# Minibinder designs against an Smr domain-containing protein

The target is an Smr domain-containing protein from the Terrabacteria group.

Target sequence: MHNLNLMGSNHLPSIDLHGMDRDTARILSKEFLEDQYSLGKRAVVIIHGKGKRVLKQEIHEMLKREKIVQDFFIDFFNDGATIVELIEKTKN

Starting minibinder sequence: MNPYLEYFSLMREVSPEIRKEARAYSREAKHVDALVLVKRAVEEAGAPGEKEFKRRLKAFVRRMSRESPEMFSGGRPDLIEELLQ

Modelled complex:
Amino acid sequence: MHNLNLMGSNHLPSIDLHGMDRDTARILSKEFLEDQYSLGKRAVVIIHGKGKRVLKQEIHEMLKREKIVQDFFIDFFNDGATIVELIEKTKN
Amino acid sequence: MNPYLEYFSLMREVSPEIRKEARAYSREAKHVDALVLVKRAVEEAGAPGEKEFKRRLKAFVRRMSRESPEMFSGGRPDLIEELLQ
């Protein structure tokens, strides 16, 4: 029997920023988003952790500014992770 | 169906103004609050497709209540009950 990971974010590309400083996390997550967008991915996971909200807040502010981000919300299965919807890649 | 993509799809059933308000809830893990807001807006609009929207919504809510009973509900069984009507 498959566990909750098959129903959640475990099949999506993910980056784990847990334990990183804000600037490094922002830079790496932006590069990750751009890479996944170029590959045609429509949804990705950014893991920022549950404890301190500083990292979550930094990532959410970056996501609001990113042109390739359609929307985002906190994961239904892990409130230390954000699910990001990317715009559809429509050009060659 | 990927539940994240279905959630995004349900959110797109309402006006940009309503969706912006629902989005604020979703970014704080208040998912059932977001869905109640969207459901009420769809019902108020009375547009064609309301019946199919509500069918999709109930199926989604039942799935998430089964797969994430504590975190999805956010301690709001009253809102779950409303979503299932």
């Amino acid at each position: 029997m498959h566990n909750l990971n098959l129903m959640g974010s475990n099949h999506l590309p993910s980056i784990d920023l847990h334990g990183m400083d804000r600037d490094t996390a922002r830079i790496l997550s932006k590069e990750f988003l751009e890479d996944q967008y170029s590959l045609g991915k429509r949804a990705v996971v950014i893991i920022h952790g549950k404890g301190k909200r500083v990292l979550k807040q930094e990532i959410h502010e970056m996501l609001k500014r990113e042109k390739i981000v359609q929307d985002f919300f906190i994961d239904f299965f892990n409130d230390g992770a954000t699910i990001v919807e990317l715009i559809e890649k429509t050009k060659n | 169906m990927n539940p994240y993509l279905e959630y995004f799809s349900l959110m797109r059933e309402v006006s940009p103004e309503i969706r912006k308000e629902a989005r604020a809830y979703s970014r704080e893990a208040k998912h059932v609050d977001a869905l109640v807001l969207v459901k009420r807006a769809v019902e108020e609009a009375g547009a064609p497709g309301e019946k199919e929207f509500k069918r999709r919504l109930k199926a989604f809510v039942r799935r998430m209540s089964r797969e994430s009973p504590e975190m999805f509900s956010g301690g709001r069984p009253d809102l779950i009950e409303e979503l299932l009507q």

All structures here are computer models, so every effect on binding is a prediction and not a measurement.

## 1. Y4L

Y4, in the binder's first helix, lies against the target's G8, S9, L12, F73, D75, F76, F77 and I83, and hydrogen-bonds to D75 and the S9 backbone. With leucine in its place, the design is predicted to bind worse than the start. L4 reaches only the target's F73, F76 and I83. Leucine keeps some hydrophobic contact, but it probably cannot cover this site or stand in for tyrosine's hydrogen bonds.

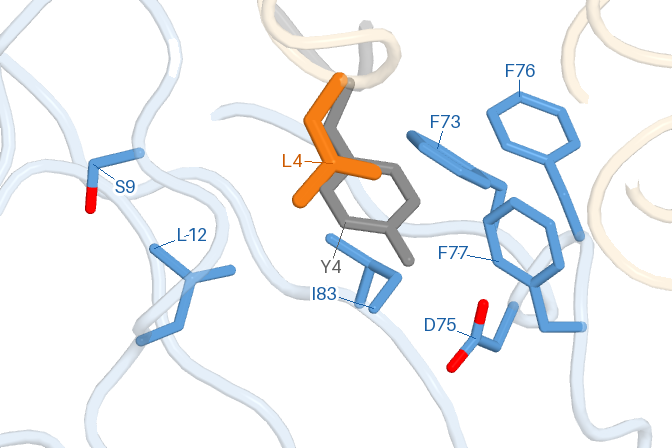
Y4L with the old side chain in gray, the new one in orange and target residues, including S9, F73, D75 and F76, in blue. The close-ups each come from a single predicted structure, whose polar contacts are dashed; the text goes by what most predictions agree on, which may be fewer bonds.

## 2. Y4N/F60R

This design replaces the same tyrosine with asparagine, and puts arginine in place of F60, a fourth-helix residue that touches the target's F76. The pair is predicted to be severely damaging. No reliable bound arrangement emerges, so new contacts cannot be assigned. Trading aromatic rings for polar groups plausibly leaves the target's F76 without hydrophobic cover, though the swaps cannot be judged separately.

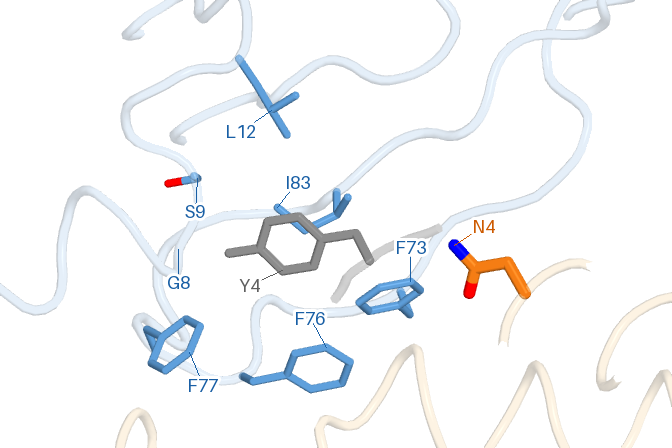
Y4N overlaid on the earlier design's pose, near target S9, L12, F73 and F76.

## 3. R27K

R27, in the binder's second helix, forms a salt bridge with the target's D71, and both touches the target's F72 and hydrogen-bonds to its backbone. The lysine version is predicted to bind worse. K27 leaves D71, rests on the target's H60 and F72, and hydrogen-bonds to K56 through its backbone. Its positive charge now sits near the target's K64, and repulsion is a likely cost. Binder Y4 also loses contact with the target's G8 and its bond to S9. The start remains the running best.

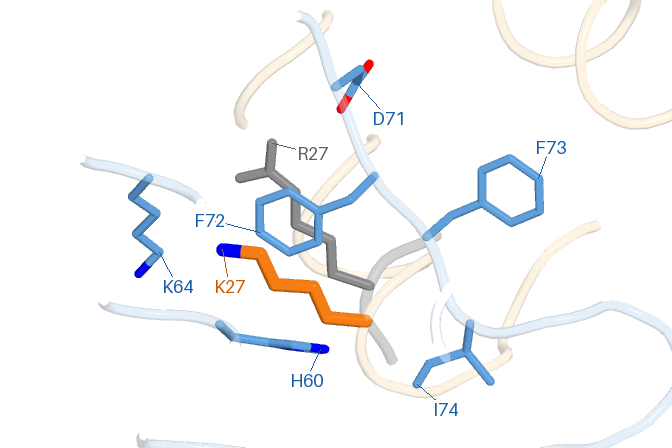
R27K with target H60, K64, D71 and F72.

## 4. L5E/F8M

Both swaps lie in the binder's first helix, where L5 only grazes the target's A43 and F8 covers D71, F73, I83 and E85 on the target's strands. Together they are predicted to be advantageous, and this design becomes the running best. E5 has no lasting contact with the target, while M8 keeps F73 and E85. Flexible methionine may fit more easily than a rigid ring, or glutamate may suit an exposed position. The contacts do not show which swap matters.

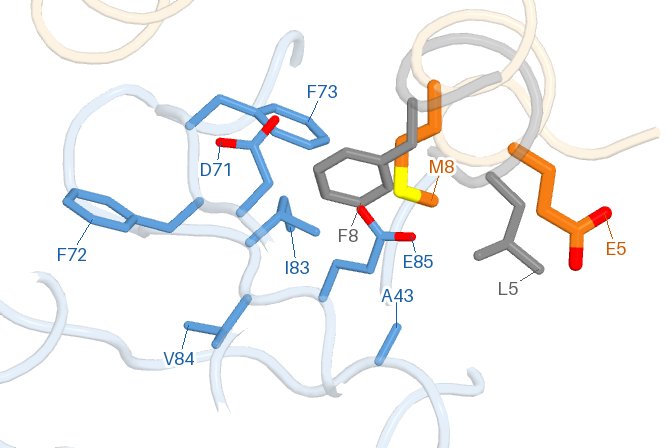
L5E/F8M with target A43, D71, F73, I83 and E85.

## 5. Y4T/H31I

Threonine replaces the binder's Y4, which spans the target from S9 to F76. Isoleucine replaces H31, a third-helix residue that touches the target's I74 and F76 and hydrogen-bonds to the I74 backbone. This design is predicted to bind far worse than the running best, and its placement on the target is uncertain. Threonine is probably too short for the tyrosine site, and isoleucine's side chain cannot hydrogen-bond. Either or both could be responsible.

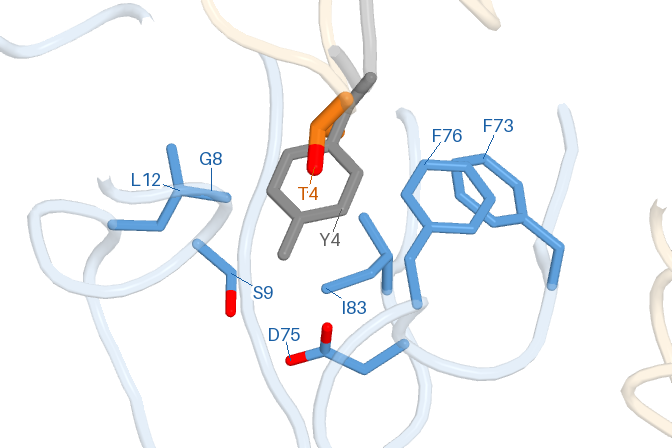
Y4T with target S9, L12, F73, D75 and F76.

## 6. A29R/E67Y

The binder's A29 sits in a loop against the target's I74, and E67, in the fourth helix, touches F77. Enlarging them to arginine and tyrosine is predicted to be damaging. R29 extends to the target's D79 and Y67 to its L6 and M7, with the old contacts retained. However, binder H31 shifts from I74 to F73, and binder S68 loses its hydrogen bond to the target's F76 backbone. The added bulk may unsettle the center of the interface.

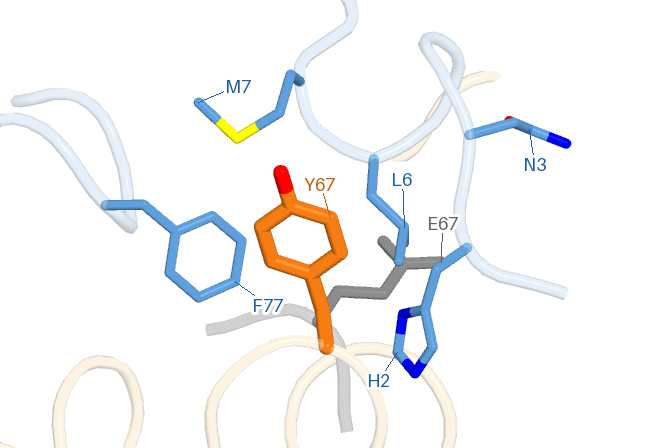
E67Y with target L6, M7 and F77.

## 7. E67Q/M71A

Here the binder's E67, beside the target's F77, becomes glutamine. Alanine replaces M71, a binder loop residue lying along the target's F76, F77, N78 and D79. The design is predicted to bind worse. Q67 still touches F77, but A71 only brushes F76. Lost coverage of the target's loop is the more visible explanation, although removing the charge at 67 may contribute.

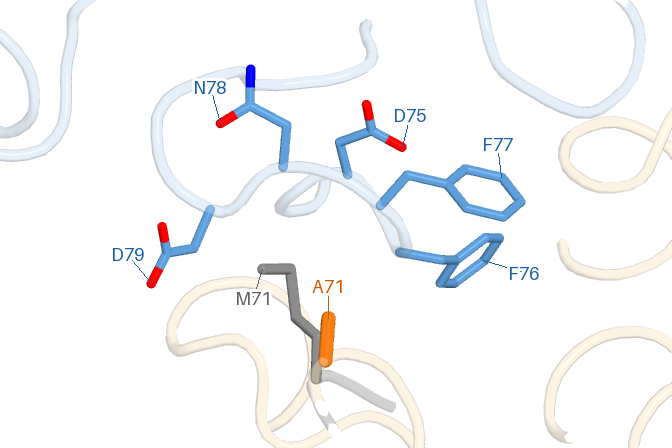
M71A with target F76, F77, N78 and D79.

## 8. N2H/M71H

Histidine goes in at the binder's N2, which has no stable target contact, and at M71, which lines the target's loop from F76 to D79. Again, the design is predicted to bind worse than the running best. H2 skims the target's N10 and L12, H71 holds only F77, and binder Y4 stops packing against G8 and S9. A short polar ring may follow the loop less well than methionine, but the effect of N2H is not separated out.

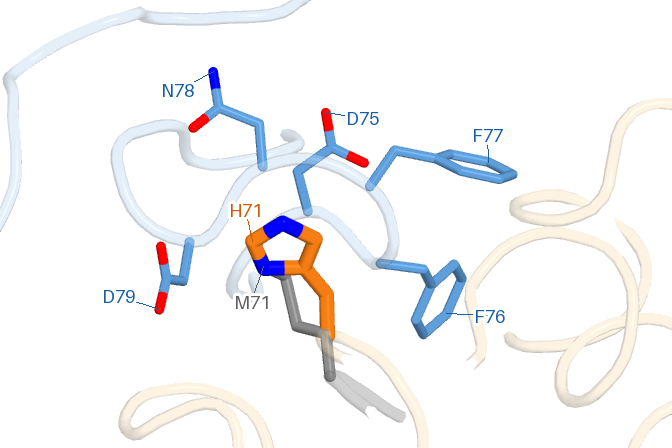
M71H with target F76, F77, N78 and D79.

## 9. F72Y

The binder's F72 is a loop residue in light contact with the target's F76. Adding a hydroxyl to its ring is predicted to be damaging. Y72 makes fuller contact with F76, while neighboring binder M71 loses the target's N78. The hydroxyl may nudge the binder's loop out of place, though these small changes do not clearly explain the result.

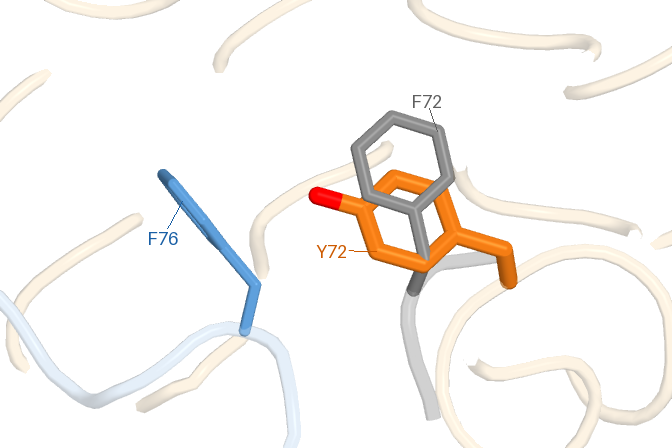
F72Y with target F76.

## 10. Y7H/E28I

Y7, in the binder's first helix, rests on the target's F73 and F76, and E28, in the second, forms a salt bridge with K56. With histidine and isoleucine at these positions, the design is predicted to bind much worse. The model finds no dependable binding position. Histidine offers the phenylalanines a smaller, more polar surface, and isoleucine cannot pair with lysine. How much each swap costs is unknown.

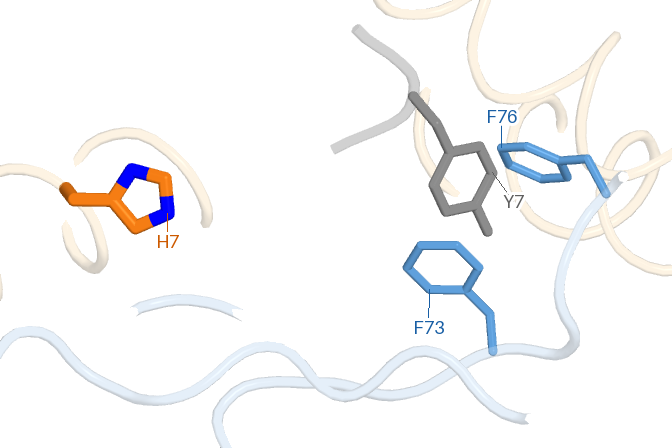
Y7H overlaid on the earlier design's pose, near target F73 and F76.

## 11. E28D

This swap shortens the binder's E28, the salt-bridge partner of the target's K56, while keeping its charge. It is predicted to be tolerated, with binding about the same, and the running best stays as it is. D28 only lightly touches the target's K56 and I74. The salt bridge therefore seems dispensable, at least while a negative charge remains nearby.

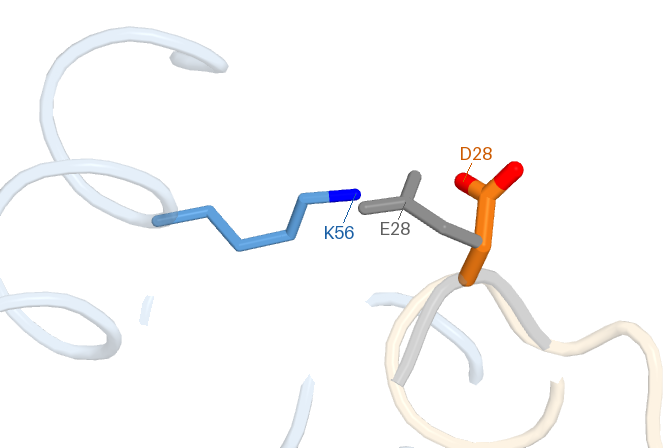
E28D with target K56.

## 12. F60Y

The binder's F60, which sits against the target's F76, becomes tyrosine. This design is predicted to bind worse. Y60 keeps only marginal contact with F76. A polar hydroxyl probably fits poorly in these hydrophobic surroundings, a reading that also agrees with the earlier design carrying arginine here.

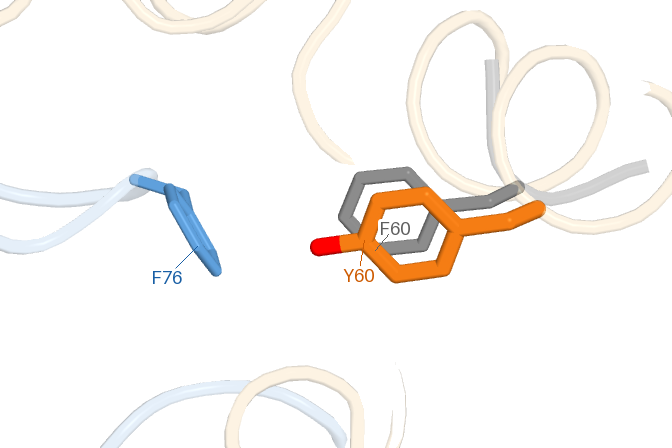
F60Y with target F76.

## 13. Y4N/H31M

Asparagine again replaces the binder's broadly packed Y4, this time with methionine in place of H31, the residue bonded to the target's I74 backbone. The combination is predicted to be damaging. N4 touches the target's F73, D75 and I83 and hydrogen-bonds to D75 and the F76 backbone, but misses G8, S9 and L12. M31 keeps F76 and loses I74. Reduced coverage and the missing I74 bond could both matter. Since Y4N still permits a defined complex here, F60R probably contributes to the larger loss in design 2.

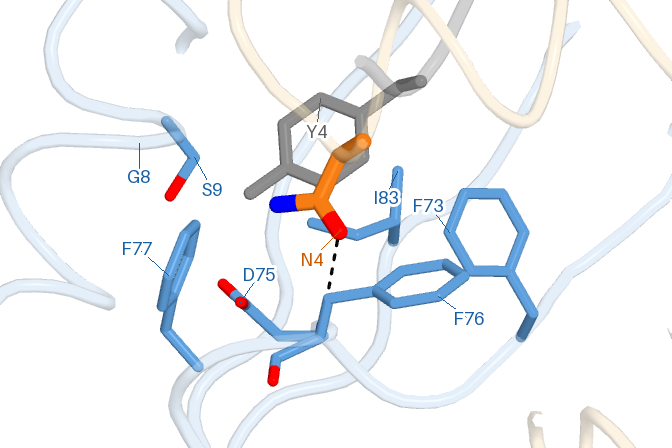
Y4N with target S9, F73, D75, F76 and I83.

## 14. R27W

Tryptophan replaces the binder's R27, which pairs with the target's D71 and bonds to its F72 backbone. The swap is predicted to be neutral and is not carried forward. W27 keeps the bond to F72, lies against the target's K64 and F72, and hydrogen-bonds to K56 through its backbone. The new packing may offset the lost salt bridge, which suggests that this position needs no positive charge.

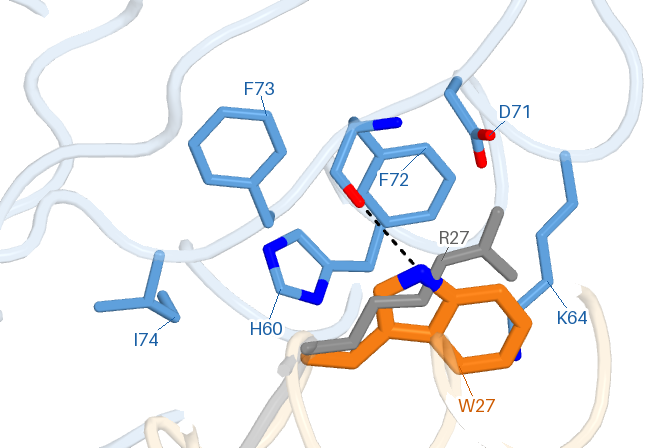
R27W with target H60, K64, D71 and F72.

## 15. H31E

The binder's H31, which touches the target's I74 and F76 and bonds to the I74 backbone, becomes glutamate. This single swap is predicted to be highly damaging, and no trustworthy bound structure results. A carboxylate cannot donate a hydrogen bond to a backbone carbonyl and is costly to bury beside hydrophobic residues. Isoleucine and methionine are not donors either, so histidine's ability to both pack and donate may be what suits this site.

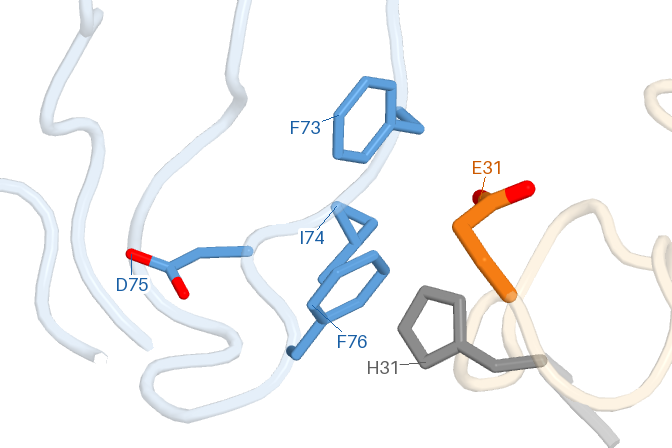
H31E with target F73, I74, D75 and F76.

## 16. Y4W

A larger aromatic residue takes the place of the binder's Y4, which combines broad packing with hydrogen bonds to the target's S9 and D75. The tryptophan design is predicted to bind worse. W4 touches the target's L12, A43, F73 and I83, but loses G8, S9, D75 and F76, along with the hydrogen bonds. With smaller replacements also faring poorly, the site appears to favor tyrosine's particular shape and hydroxyl.

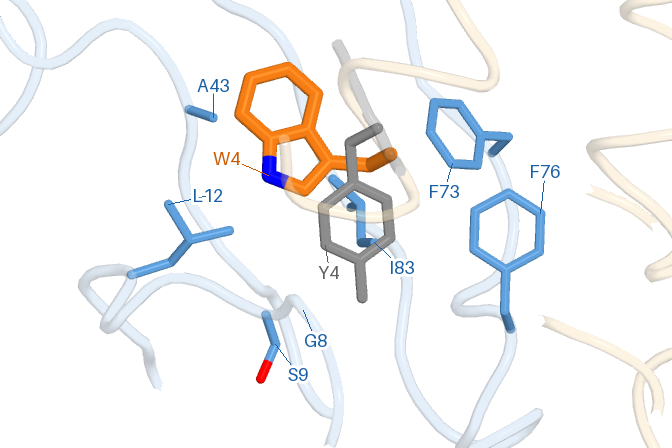
Y4W with target S9, L12, A43, F73 and I83.

## 17. R27M

Methionine replaces the binder's R27, the partner of the target's D71 and F72. This design is predicted to bind better and becomes the running best, with L5E/F8M retained. M27 settles against H60 and K64 on a target helix, and its backbone hydrogen-bonds to K56. The gain comes even though the D71 salt bridge is gone and binder E67 and M71 lose the target's F77. Methionine probably packs here without the repulsion lysine meets, and may fit more easily than bulky tryptophan.

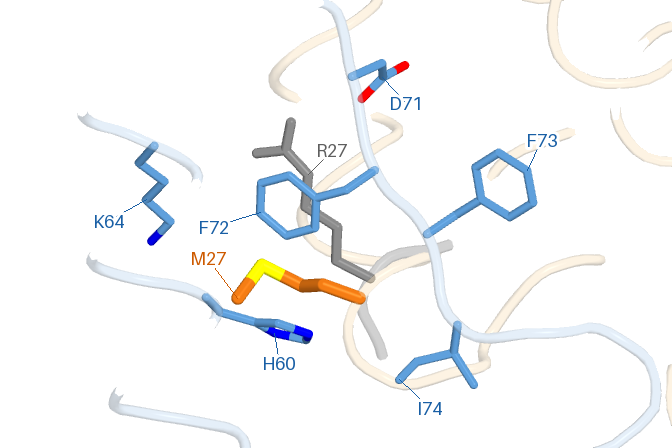
R27M with target H60, K64, D71 and F72.

## 18. M8K

The binder's M8 lies on the target's F73 and E85, and this swap makes it lysine. The design is predicted to bind far worse. K8 keeps F73 and gains a salt bridge with E85, but binder E5 now sits near that same negative charge. Binder P3 loses the target's F77, and Y4 stops packing against G8 and S9. The first helix seems to shift, perhaps because a charge sits poorly in a place that accepts phenylalanine and methionine.

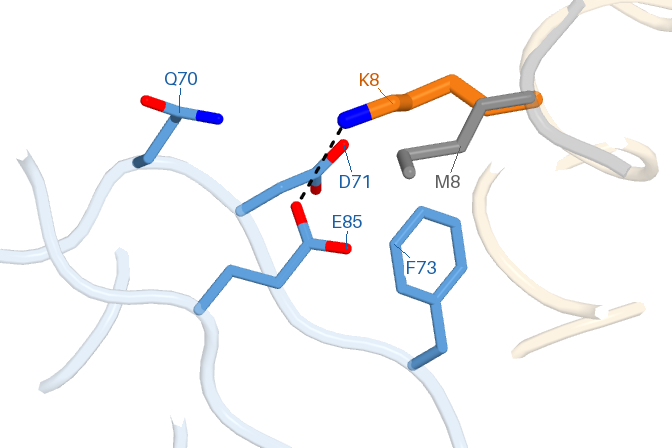
M8K with target Q70, D71, F73 and E85, and the earlier binder overlaid on the new pose.

## 19. P3V

P3, at the start of the binder's first helix, touches the target's F76 and F77. Valine here is predicted to be advantageous, making this design the running best. V3 touches the same residues. Binder M71 gains contact with the target's F77 and N78, while binder E28 loses a salt bridge with R53. Valine may let the helix end sit more comfortably against the phenylalanines, although its own contacts do not explain the gain.

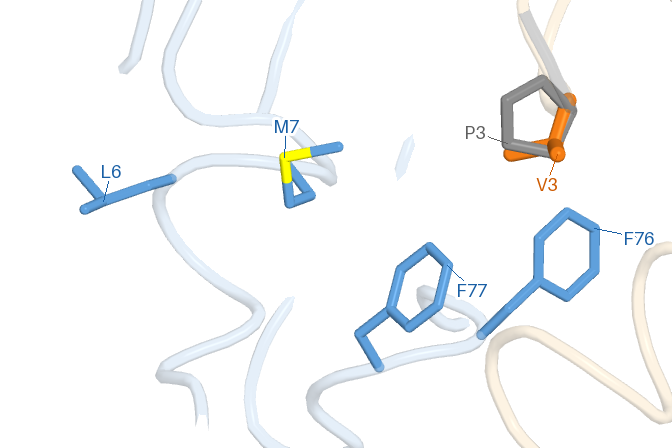
P3V with target L6, M7, F76 and F77.

## The best design and what the predictions favor

The best design overall carries P3V/L5E/F8M/R27M. It is predicted to bind far better than the start, and its interface is modeled with confidence.

Final sequence: MNVYEEYMSLMREVSPEIRKEARAYSMEAKHVDALVLVKRAVEEAGAPGEKEFKRRLKAFVRRMSRESPEMFSGGRPDLIEELLQ

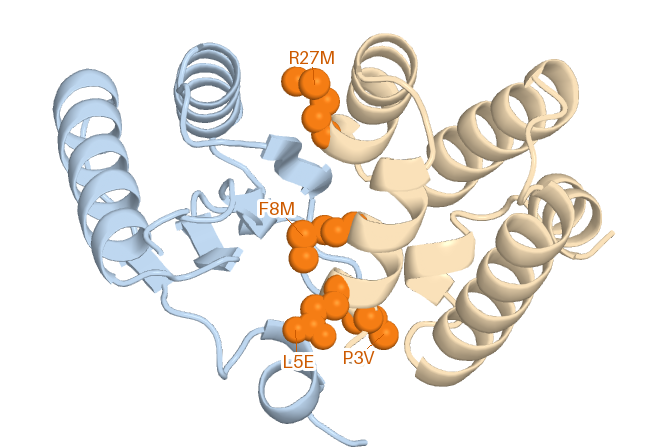
The final complex, with the target in pale blue, the binder in pale orange and side chains that differ from the start as orange spheres.

The predictions favor hydrophobic cover for the target's F73, F76 and F77, supplied by binder V3, Y4, Y7, M8, F60, M64 and M71. Tyrosine is preferred at binder position 4, where it also hydrogen-bonds to the target's S9 and D75. Histidine at 31 bonds to the target's I74 backbone, and binder S26 and S68 add hydrogen bonds to the I74 and F76 backbones. Binder position 27 does best with a flexible, uncharged side chain against the target's H60 and K64. Methionine is also favored at 8 and 71, though that evidence comes largely from paired swaps.

The models argue against lysine at binder positions 8 and 27, glutamate at 31, hydroxyls on the phenylalanines at 60 and 72, and the combined extra bulk at 29 and 67. Salt bridges appear secondary: those to the target's D71 and K56 can be given up, and a new one to E85 comes with a large predicted loss. Above all, the predictions favor close, uncharged packing around the target's phenylalanines, with the central hydrogen bonds intact.